Q: A leucine on one helix of the target, a DUF1330 domain-containing protein from Alphaproteobacteria, meets both chains of an antibody Fv in the starting model.

The target sequence is: MAAYVIVDSHIKNLEGMQEYIDKVGATLQPHGGQPIIAGTNIEIVEGDWNPNRVVVVQFPSMDAAKAWYNSPAYQEILPIRTANTDDKVILVEGL

The starting Fv is: VH: QVQLVQSGAEVKKPGSSVKVSCKASGYSFTSSKTHWVRQAPGQGLEWMGWIDPGKDKTQYNEKFKGRVTITADKSTSTAYMELSSLRSEDTAVYYCARLEEVETYWGQGTTVTVSS VL: DIQMTQSPSSLSASVGDRVTITCKASQNIYDLFAWYQQKPGKAPKSLISSVSPSFSGVPSRFSGSGSGTDFTLTISSLQPEDFATYFCQQLLTSLWTFGQGTKVEIK

Structure prediction before any mutation:
């Protein structure tokens, strides 16, 4: 069962984020993480929510996604993202 | 609100050096990098390097490494770019730029003319 | 280094025309790109960024699209004030690289 990390991303400081963006791909590779959605071209069809920039990263399993999030390599760069964004992050198992 | 004000135009001889200043206001000088980008007449934008005064780091485009030095003075919120061993092909408009939040702000440009 | 290759280098169009400018990255940069407008004698100005839904003062006729390596700037109905040179930039790294520019001339 694939799993998905879903982010509603609110970047406060893009240049502060560039180090994270530059490094995050290398943290994803060992765990099979694949970015499949990223953008601000969002249409609110219904409901009272206000996403800004949506990012979706696909993983081969929930275990892979959790291993990535808790990995030393990702944890080292995570503070860069939290310092420069007001991101909301969830992890969702696929069908 | 973010404002980058550069020093005035310069006319230089080949073999000399030029130092261009860029004073930032409206945001914390140490919260982001100051980039230097040049544009020769009729040409595109060429990135030269950046300084991050908050982290005391620089990075240079390899094309200019050895001739370019980028520095900053935190007390005056001013970045500097010095280009040495000037050649006629260094004639260009030199810009400082800062990516503040999600938008890039540019200085007004400093024309450097290198001629005998 | 991530190279950005922009086309065309110049174009001429009439007011009201739909104009398309393309930019190709030398590697996958996901959605991480920006477009700038530069008028003669002026510094570049941020026009579109993939990490922000809009910039203040940018008319809705400007739109950006693409992902991976291929990106497009569209001006849906060209206006006289859109005479300018347009540049793309990758946002993946702090080693800034730009497309070579597209000069748009209004007939």
């Amino acid at each position: 069962m694939a799993a998905y990390v879903i982010v509603d991303s609110h970047i406060k400081n893009l240049e502060g984020m560039q180090e994270y963006i530059d490094k995050v791909g290398a943290t994803l590779q060992p765990h099979g993480g694949q970015p499949i959605i990223a953008g601000t071209n969002i249409e609110i069809v219904e409901g009272d929510w206000n996403p800004n920039r949506v990012v979706v990263v696909q993983f081969p399993s929930m275990d892979a996604a959790k291993a990535w999030y808790n990995s030393p390599a990702y944890q080292e760069i995570l503070p860069i993202r939290t310092a420069n964004t007001d991101d909301k992050v969830i992890l969702v198992e696929g069908l | 609100q973010v404002q980058l004000v550069q020093s005035g135009a310069e006319v230089k001889k080949p073999g000399s050096s030029v130092k261009v200043s860029c004073k930032a206001s409206g945001y914390s000088f140490t919260s982001s990098k100051t980039h230097w980008v040049r544009q020769a007449p009729g040409q595109g934008l060429e990135w030269m390097g950046w300084i991050d005064p908050g982290k005391d780091k620089t990075q240079y485009n390899e094309k200019f490494k050895g001739r370019v030095t980028i520095t900053a003075d935190k007390s005056t919120s001013t970045a500097y770019m010095e280009l040495s061993s000037l050649r006629s092909e260094d004639t260009a408009v030199y810009y400082c730029a800062r990516l503040e939040e999600v938008e890039t702000y540019w200085g007004q440009g400093t024309t450097v003319t290198v001629s005998s | 280094d991530i190279q950005m290759t922009q086309s065309p280098s110049s174009l001429s169009a009439s007011v009201g025309d739909r104009v398309t400018i393309t930019c190709k990255a030398s590697q996958n940069i996901y959605d991480l790109f920006a477009w700038y407008q530069q008028k003669p004698g002026k510094a570049p100005k941020s026009l579109i960024s993939s990490v922000s839904p809009s910039f203040s003062g940018v008319p809705s006729r400007f739109s950006g699209s693409g992902s991976g390596t291929d990106f497009t700037l569209t001006i849906s109905s060209l206006q006289p004030e859109d005479f300018a040179t347009y540049f793309c930039q990758q946002l993946l790294t702090s080693l800034w690289t730009f497309g070579q520019g597209t000069k748009v001339e209004i007939k």

How are swaps in this antibody judged?

A: The structures, and every verdict on whether binding rises, falls or holds, are computed rather than measured. Each variant is compared with the parent sequence, meaning the best design so far. Numbering is sequential along each chain.

Q: True or false: heavy-chain p.Glu101Lys/light-chain p.Thr93Ile would outperform the parent sequence.

A: False, it is predicted to underperform. Lys101 in CDR-H3 keeps the backbone hydrogen bond to target Leu14, and Ile93 in CDR-L3, like threonine, only grazes target Gln18 and Asp22. The contacts don't explain the loss, though a positive charge near target Lys12 may be unfavorable.

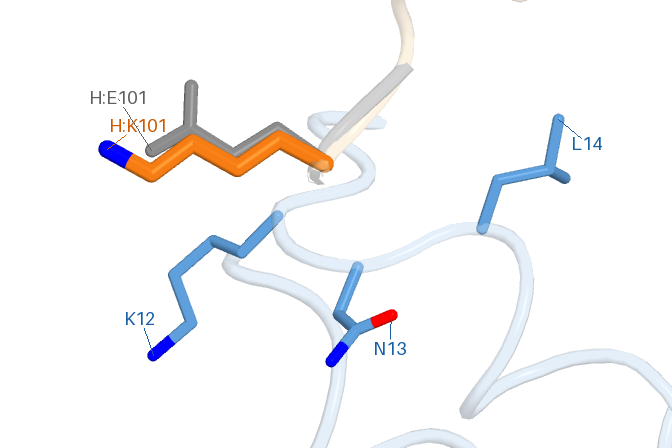
Heavy-chain p.Glu101Lys beside target Lys12, Asn13 and Leu14, with the old side chain gray, the new one orange and target residues blue. These views use one predicted model apiece and draw its polar contacts as dashes; the discussion ignores those that don't recur across predictions.

Q: Would heavy-chain p.Leu99Met/light-chain p.Leu92Tyr disrupt binding?

A: No, predicted binding improves, and this becomes the parent sequence. Met99 in CDR-H3 rests against target Leu14 and Glu15, as leucine does. Tyr92 in CDR-L3 turns a glancing contact into packing against target Ile21, a plausible hydrophobic partner for a ring. Elsewhere, heavy-chain Glu101 reaches target Lys12, and light-chain Pro53 and Ser94 engage target Asn52 and Gln18, while heavy-chain Lys55 loses its salt bridge to target Glu19. Neither swap can be credited alone.

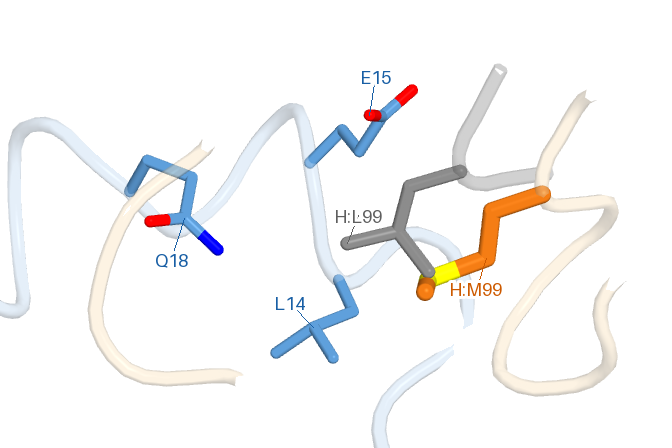
Heavy-chain p.Leu99Met with target Leu14, Glu15 and Gln18.

Q: Does light-chain p.Leu91Lys/p.Ser94Tyr leave binding intact?

A: No, it severely impairs predicted binding, so both swaps are dropped. Lys91 still meets target Leu14 and Tyr94 lies against target Gln18, but both CDR-L3 positions lose their backbone hydrogen bonds with Gln18. Placing a charge against hydrophobic Leu14 is probably costly.

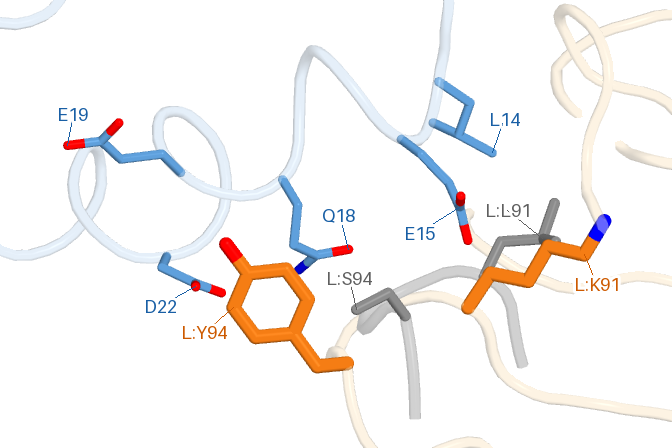
Light-chain p.Leu91Lys/p.Ser94Tyr with target Leu14, Glu15, Gln18, Glu19 and Asp22.

Q: Up, down or flat: binding after light-chain p.Asp31Glu/p.Val51Asn?

A: Flat in the prediction, so the parent sequence stays. The longer Glu31 in CDR-L1 keeps the salt bridge to target Arg53 but gives up packing with target Ala38 and Gly39 and the hydrogen bond to Gly39. Asn51 in CDR-L2 retains target Ile11 but not Arg53. Light-chain Ser50 and Tyr92 lose their hold on target Thr40 and Ile21, but new CDR-L3 hydrogen bonds to target Glu15, Gln18 and Asp22 may compensate.

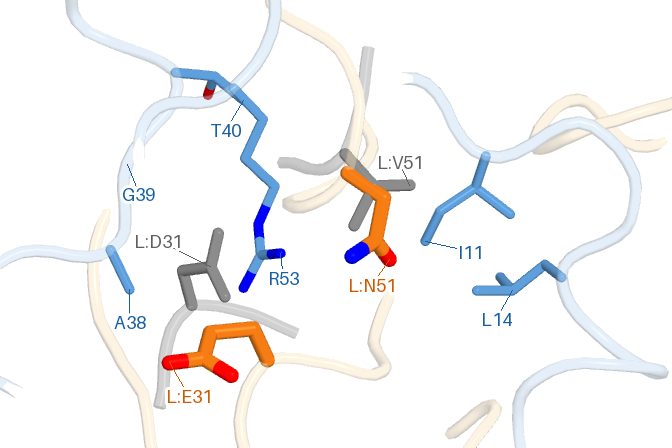
Light-chain p.Asp31Glu/p.Val51Asn with target Ile11, Leu14, Ala38, Gly39, Thr40 and Arg53.

Q: True or false: light-chain p.Ser50Arg/p.Ser94Phe would beat the parent sequence.

A: False, the two are expected to tie, and neither swap is kept. Arg50 in CDR-L2 preserves the backbone hydrogen bond with target Thr40 and adds a bond to target Asn41, as does light-chain Gly64. Phe94 keeps its backbone bond with target Gln18 while spreading across target Leu14, Glu15 and Gln18. The extra contacts bring no evident gain.

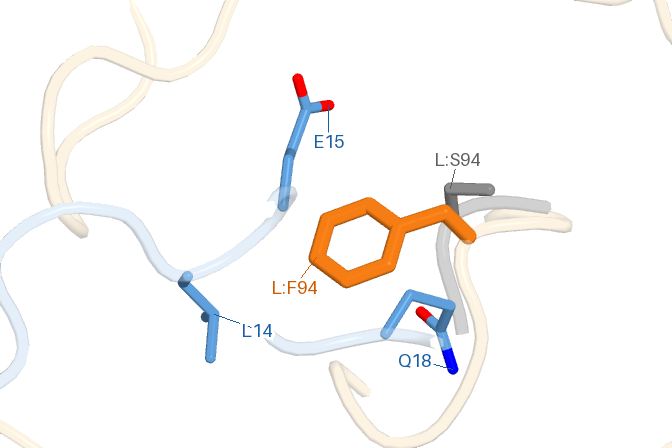
Light-chain p.Ser94Phe with target Leu14, Glu15 and Gln18.

Q: Would heavy-chain p.Glu101Ala disrupt binding?

A: No, modelled binding looks undisturbed, and the parent sequence stands. Alanine gives up contact with target Lys12 but keeps the backbone-to-backbone hydrogen bond with target Leu14. The acidic side chain therefore seems dispensable.

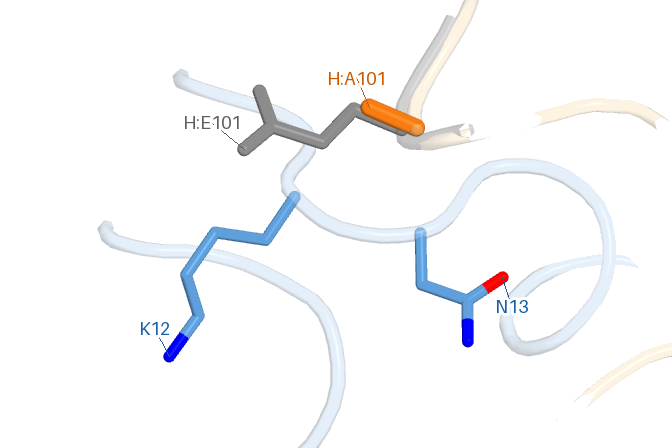
Heavy-chain p.Glu101Ala with target Lys12 and Asn13.

Q: Does light-chain p.Leu91Tyr leave binding intact?

A: No, it impairs predicted binding and is set aside. Tyrosine still contacts target Leu14, but light-chain positions 91 and 94 lose their backbone hydrogen bonds with target Gln18, and heavy-chain Glu101 leaves target Lys12. Lysine at 91 accompanies the same Gln18 losses, suggesting that leucine's compact, nonpolar shape helps seat the loop.

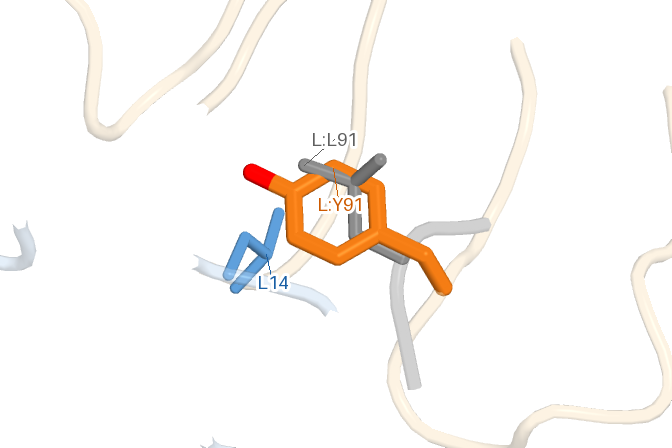
Light-chain p.Leu91Tyr with target Leu14.

Q: Up, down or flat: binding after light-chain p.Leu91Tyr/p.Thr93Pro?

A: Sharply down in the prediction, so it is discarded. The parent sequence has Leu91 against target Leu14, and both positions make backbone hydrogen bonds with target Gln18. The variant cannot be placed reliably, so its contacts are unknown. Since Tyr91 alone costs less, proline probably adds harm, perhaps because it restricts the loop and lacks a backbone NH.

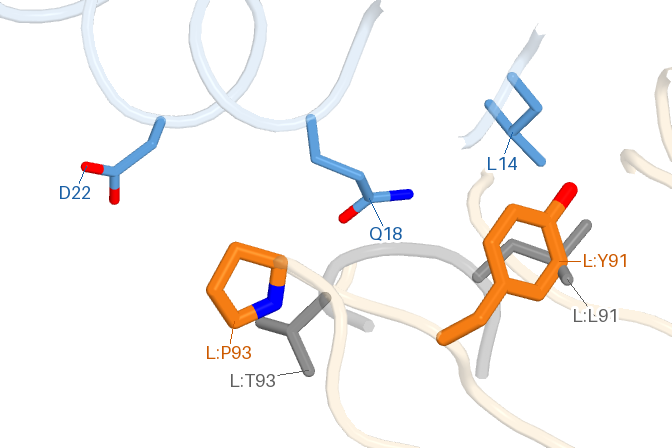
Light-chain p.Leu91Tyr/p.Thr93Pro laid onto the earlier design's pose, with target Leu14, Gln18 and Asp22.

Q: True or false: light-chain p.Ser52Lys/p.Tyr92Leu would outperform the parent sequence.

A: False, a tie is predicted, and Tyr92 stays. Lys52 in CDR-L2 skims target Thr40, as serine does, and also target Asn52. Restoring Leu92 reduces the packing against target Ile21 to a light touch. The ring may thus be optional, and heavy-chain Met99 may account for more of the earlier gain, although Lys52 clouds the comparison.

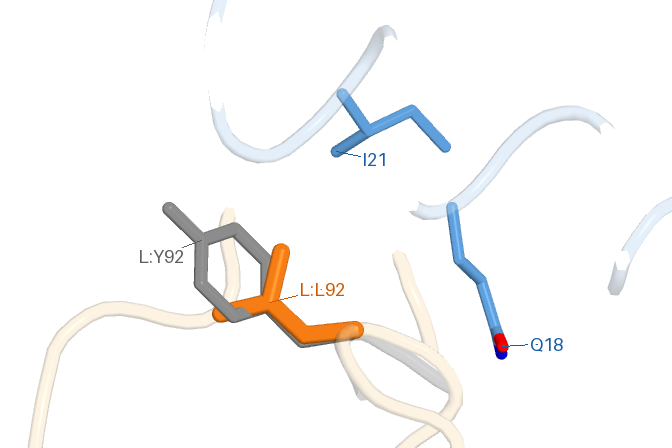
Light-chain p.Tyr92Leu with target Gln18 and Ile21.

Q: Would heavy-chain p.Val102Met/light-chain p.Tyr30Arg disrupt binding?

A: Yes, predicted binding weakens, and both are dropped. Met102 in CDR-H3 meets target Ile11 as valine does, but neighboring Glu101 loses its backbone bond with target Leu14. Arg30 in CDR-L1 trades a faint contact with target Pro35 for faint ones with target Ile21 and Val24. The longer methionine may displace its loop, or arginine may suit those nonpolar neighbors poorly.

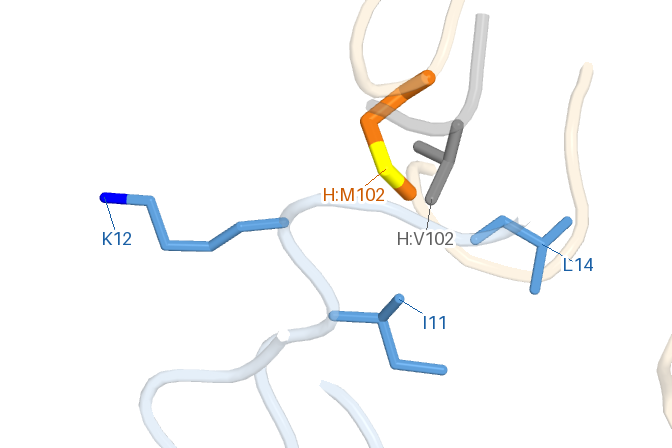
Heavy-chain p.Val102Met with target Ile11, Lys12 and Leu14.

Q: Does light-chain p.Pro53Ile/p.Ser94Asp leave binding intact?

A: Yes, computed binding is essentially untouched, and the parent sequence remains. Proline in CDR-L2 sits against target Asn52, whereas isoleucine only brushes it and target Thr40. Asp94 keeps the backbone bond with target Gln18 and adds packing there. Another backbone bond to Gln18 passes from light-chain Leu91 to Tyr92, so the loop apparently has more than one way to hold it.

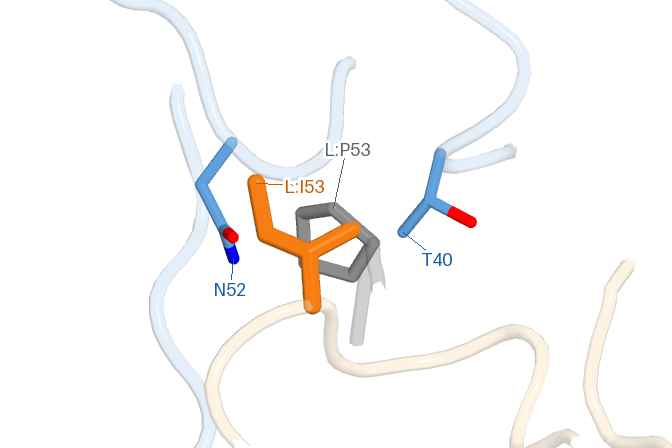
Light-chain p.Pro53Ile with target Thr40 and Asn52.

Q: Up, down or flat: binding after heavy-chain p.Ser31Asn/p.Lys33Arg?

A: Up in the prediction, making this the parent sequence. Both lie in CDR-H1. Asn31, like serine, hardly reaches target Asn13. Arg33 keeps lysine's packing against target Glu15 and adds a backbone hydrogen bond with it. Light-chain Ser94 settles against target Gln18, and Tyr92 again takes over Leu91's bond. Arginine beside an acidic residue is the likelier contributor, but it is not tested alone.

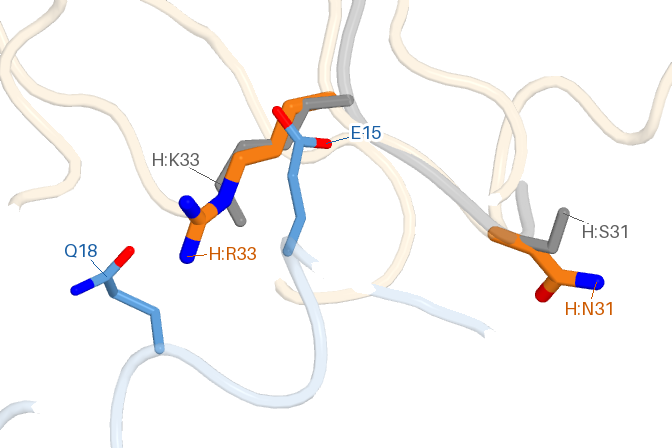
Heavy-chain p.Ser31Asn/p.Lys33Arg with target Glu15 and Gln18.

Q: True or false: light-chain p.Leu32Phe would outperform the parent sequence.

A: True, it is predicted to bind better and is carried forward. Leucine at this CDR-L1 position packs against target Ile21, while phenylalanine spans both Ile21 and Leu14. The gain belongs to this single swap, probably because the broader ring covers more of the helix's hydrophobic face.

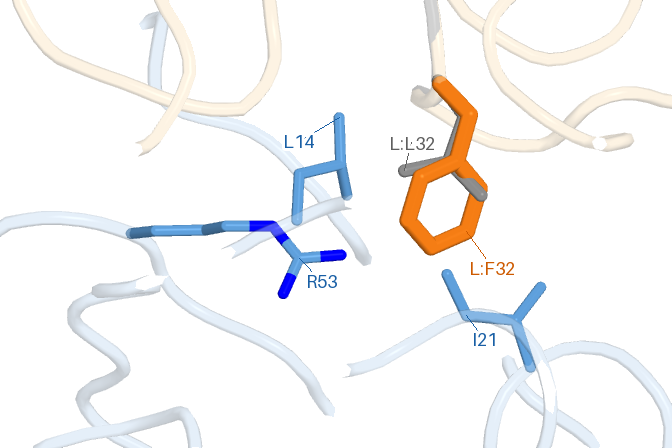
Light-chain p.Leu32Phe with target Leu14, Ile21 and Arg53.

Q: Would heavy-chain p.Thr104Val/light-chain p.Thr93Ser disrupt binding?

A: No, predicted binding holds level, and neither swap is adopted. Position 104 in CDR-H3 makes no lasting target contact with either side chain, and Ser93 grazes target Gln18 just as threonine does. Such modest changes at the margins presumably have little to alter.

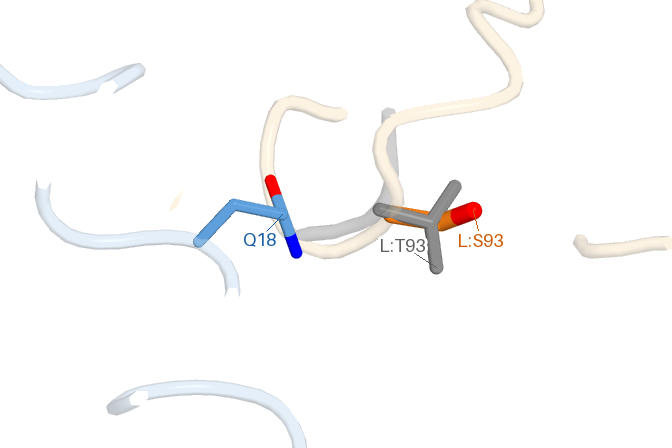
Light-chain p.Thr93Ser with target Gln18.

Q: Does light-chain p.Thr93Lys leave binding intact?

A: Yes, modelled binding is about the same, so Thr93 stays. Where threonine skims target Gln18, lysine forms a salt bridge with target Asp22, but heavy-chain Arg33 loses its backbone bond with target Glu15. These may cancel, and a salt bridge at an interface's edge often adds little.

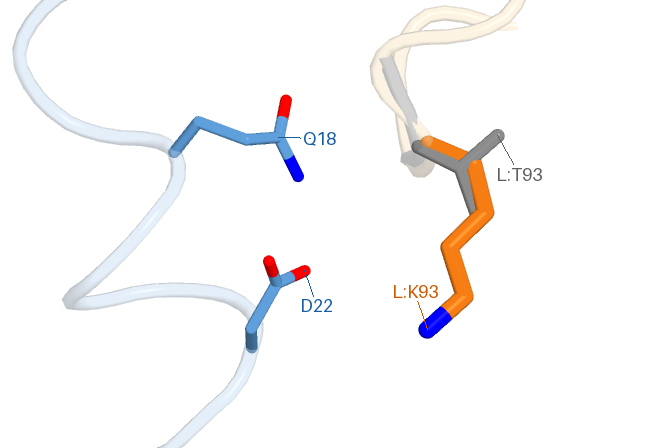
Light-chain p.Thr93Lys with target Gln18 and Asp22.

Q: Up, down or flat: binding after light-chain p.Asp31Ile/p.Tyr92Ser?

A: Far down in the prediction, so it is rejected. Ile31 retains only target Ala38, losing target Gly39 and the salt bridge to target Arg53. Ser92 exchanges target Gln18 and Ile21 for a backbone bond with target Asp22. Light-chain Ser94 regains a bond with Gln18, but Phe32 and Ser50 lose target Leu14 and Thr40. Because Glu31 and Leu92 are tolerated in other variants, the missing negative charge is a plausible cause, though the small serine may share the blame.

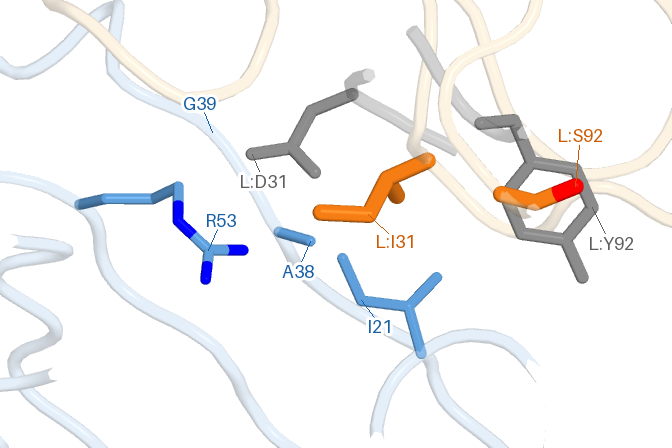
Light-chain p.Asp31Ile/p.Tyr92Ser with target Ile21, Ala38, Gly39 and Arg53.

Q: Which design comes out best overall?

A: The one carrying heavy-chain p.Ser31Asn/p.Lys33Arg/p.Leu99Met and light-chain p.Leu32Phe/p.Leu92Tyr. It is predicted to bind far better than the start, with a confidently modelled interface.

Its sequence is: VH: QVQLVQSGAEVKKPGSSVKVSCKASGYSFTNSRTHWVRQAPGQGLEWMGWIDPGKDKTQYNEKFKGRVTITADKSTSTAYMELSSLRSEDTAVYYCARMEEVETYWGQGTTVTVSS VL: DIQMTQSPSSLSASVGDRVTITCKASQNIYDFFAWYQQKPGKAPKSLISSVSPSFSGVPSRFSGSGSGTDFTLTISSLQPEDFATYFCQQLYTSLWTFGQGTKVEIK

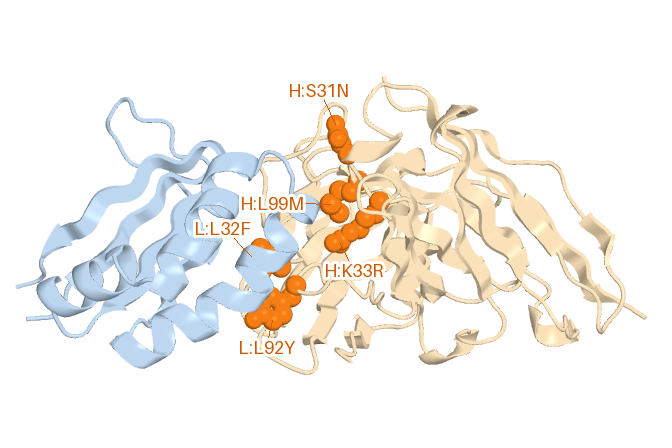
The whole final complex, with the target pale blue, the binder pale orange and side chains that differ from the start as orange spheres.

Q: What does this target want from a binder?

A: The predictions favor nonpolar cover for target Leu14 and Ile21, from light-chain Phe32, Leu91 and Tyr92 and heavy-chain Met99, with heavy-chain Val102 against target Ile11. Around that patch, they favor heavy-chain Arg33 and His35 at target Glu15, and an acidic light-chain residue 31 facing target Arg53. Backbone hydrogen bonds from heavy-chain position 101 to target Leu14, and from CDR-L3 to target Gln18, appear worth preserving.

Light-chain positions 50, 52, 53 and 94 accept some variation, but added contacts there bring no predicted gain. The predictions argue against tyrosine at light-chain 91 and, less certainly because those swaps come in pairs, against lysine at light-chain 91, proline at light-chain 93, lysine at heavy-chain 101, methionine at heavy-chain 102 with arginine at light-chain 30, and removing the charge at light-chain 31.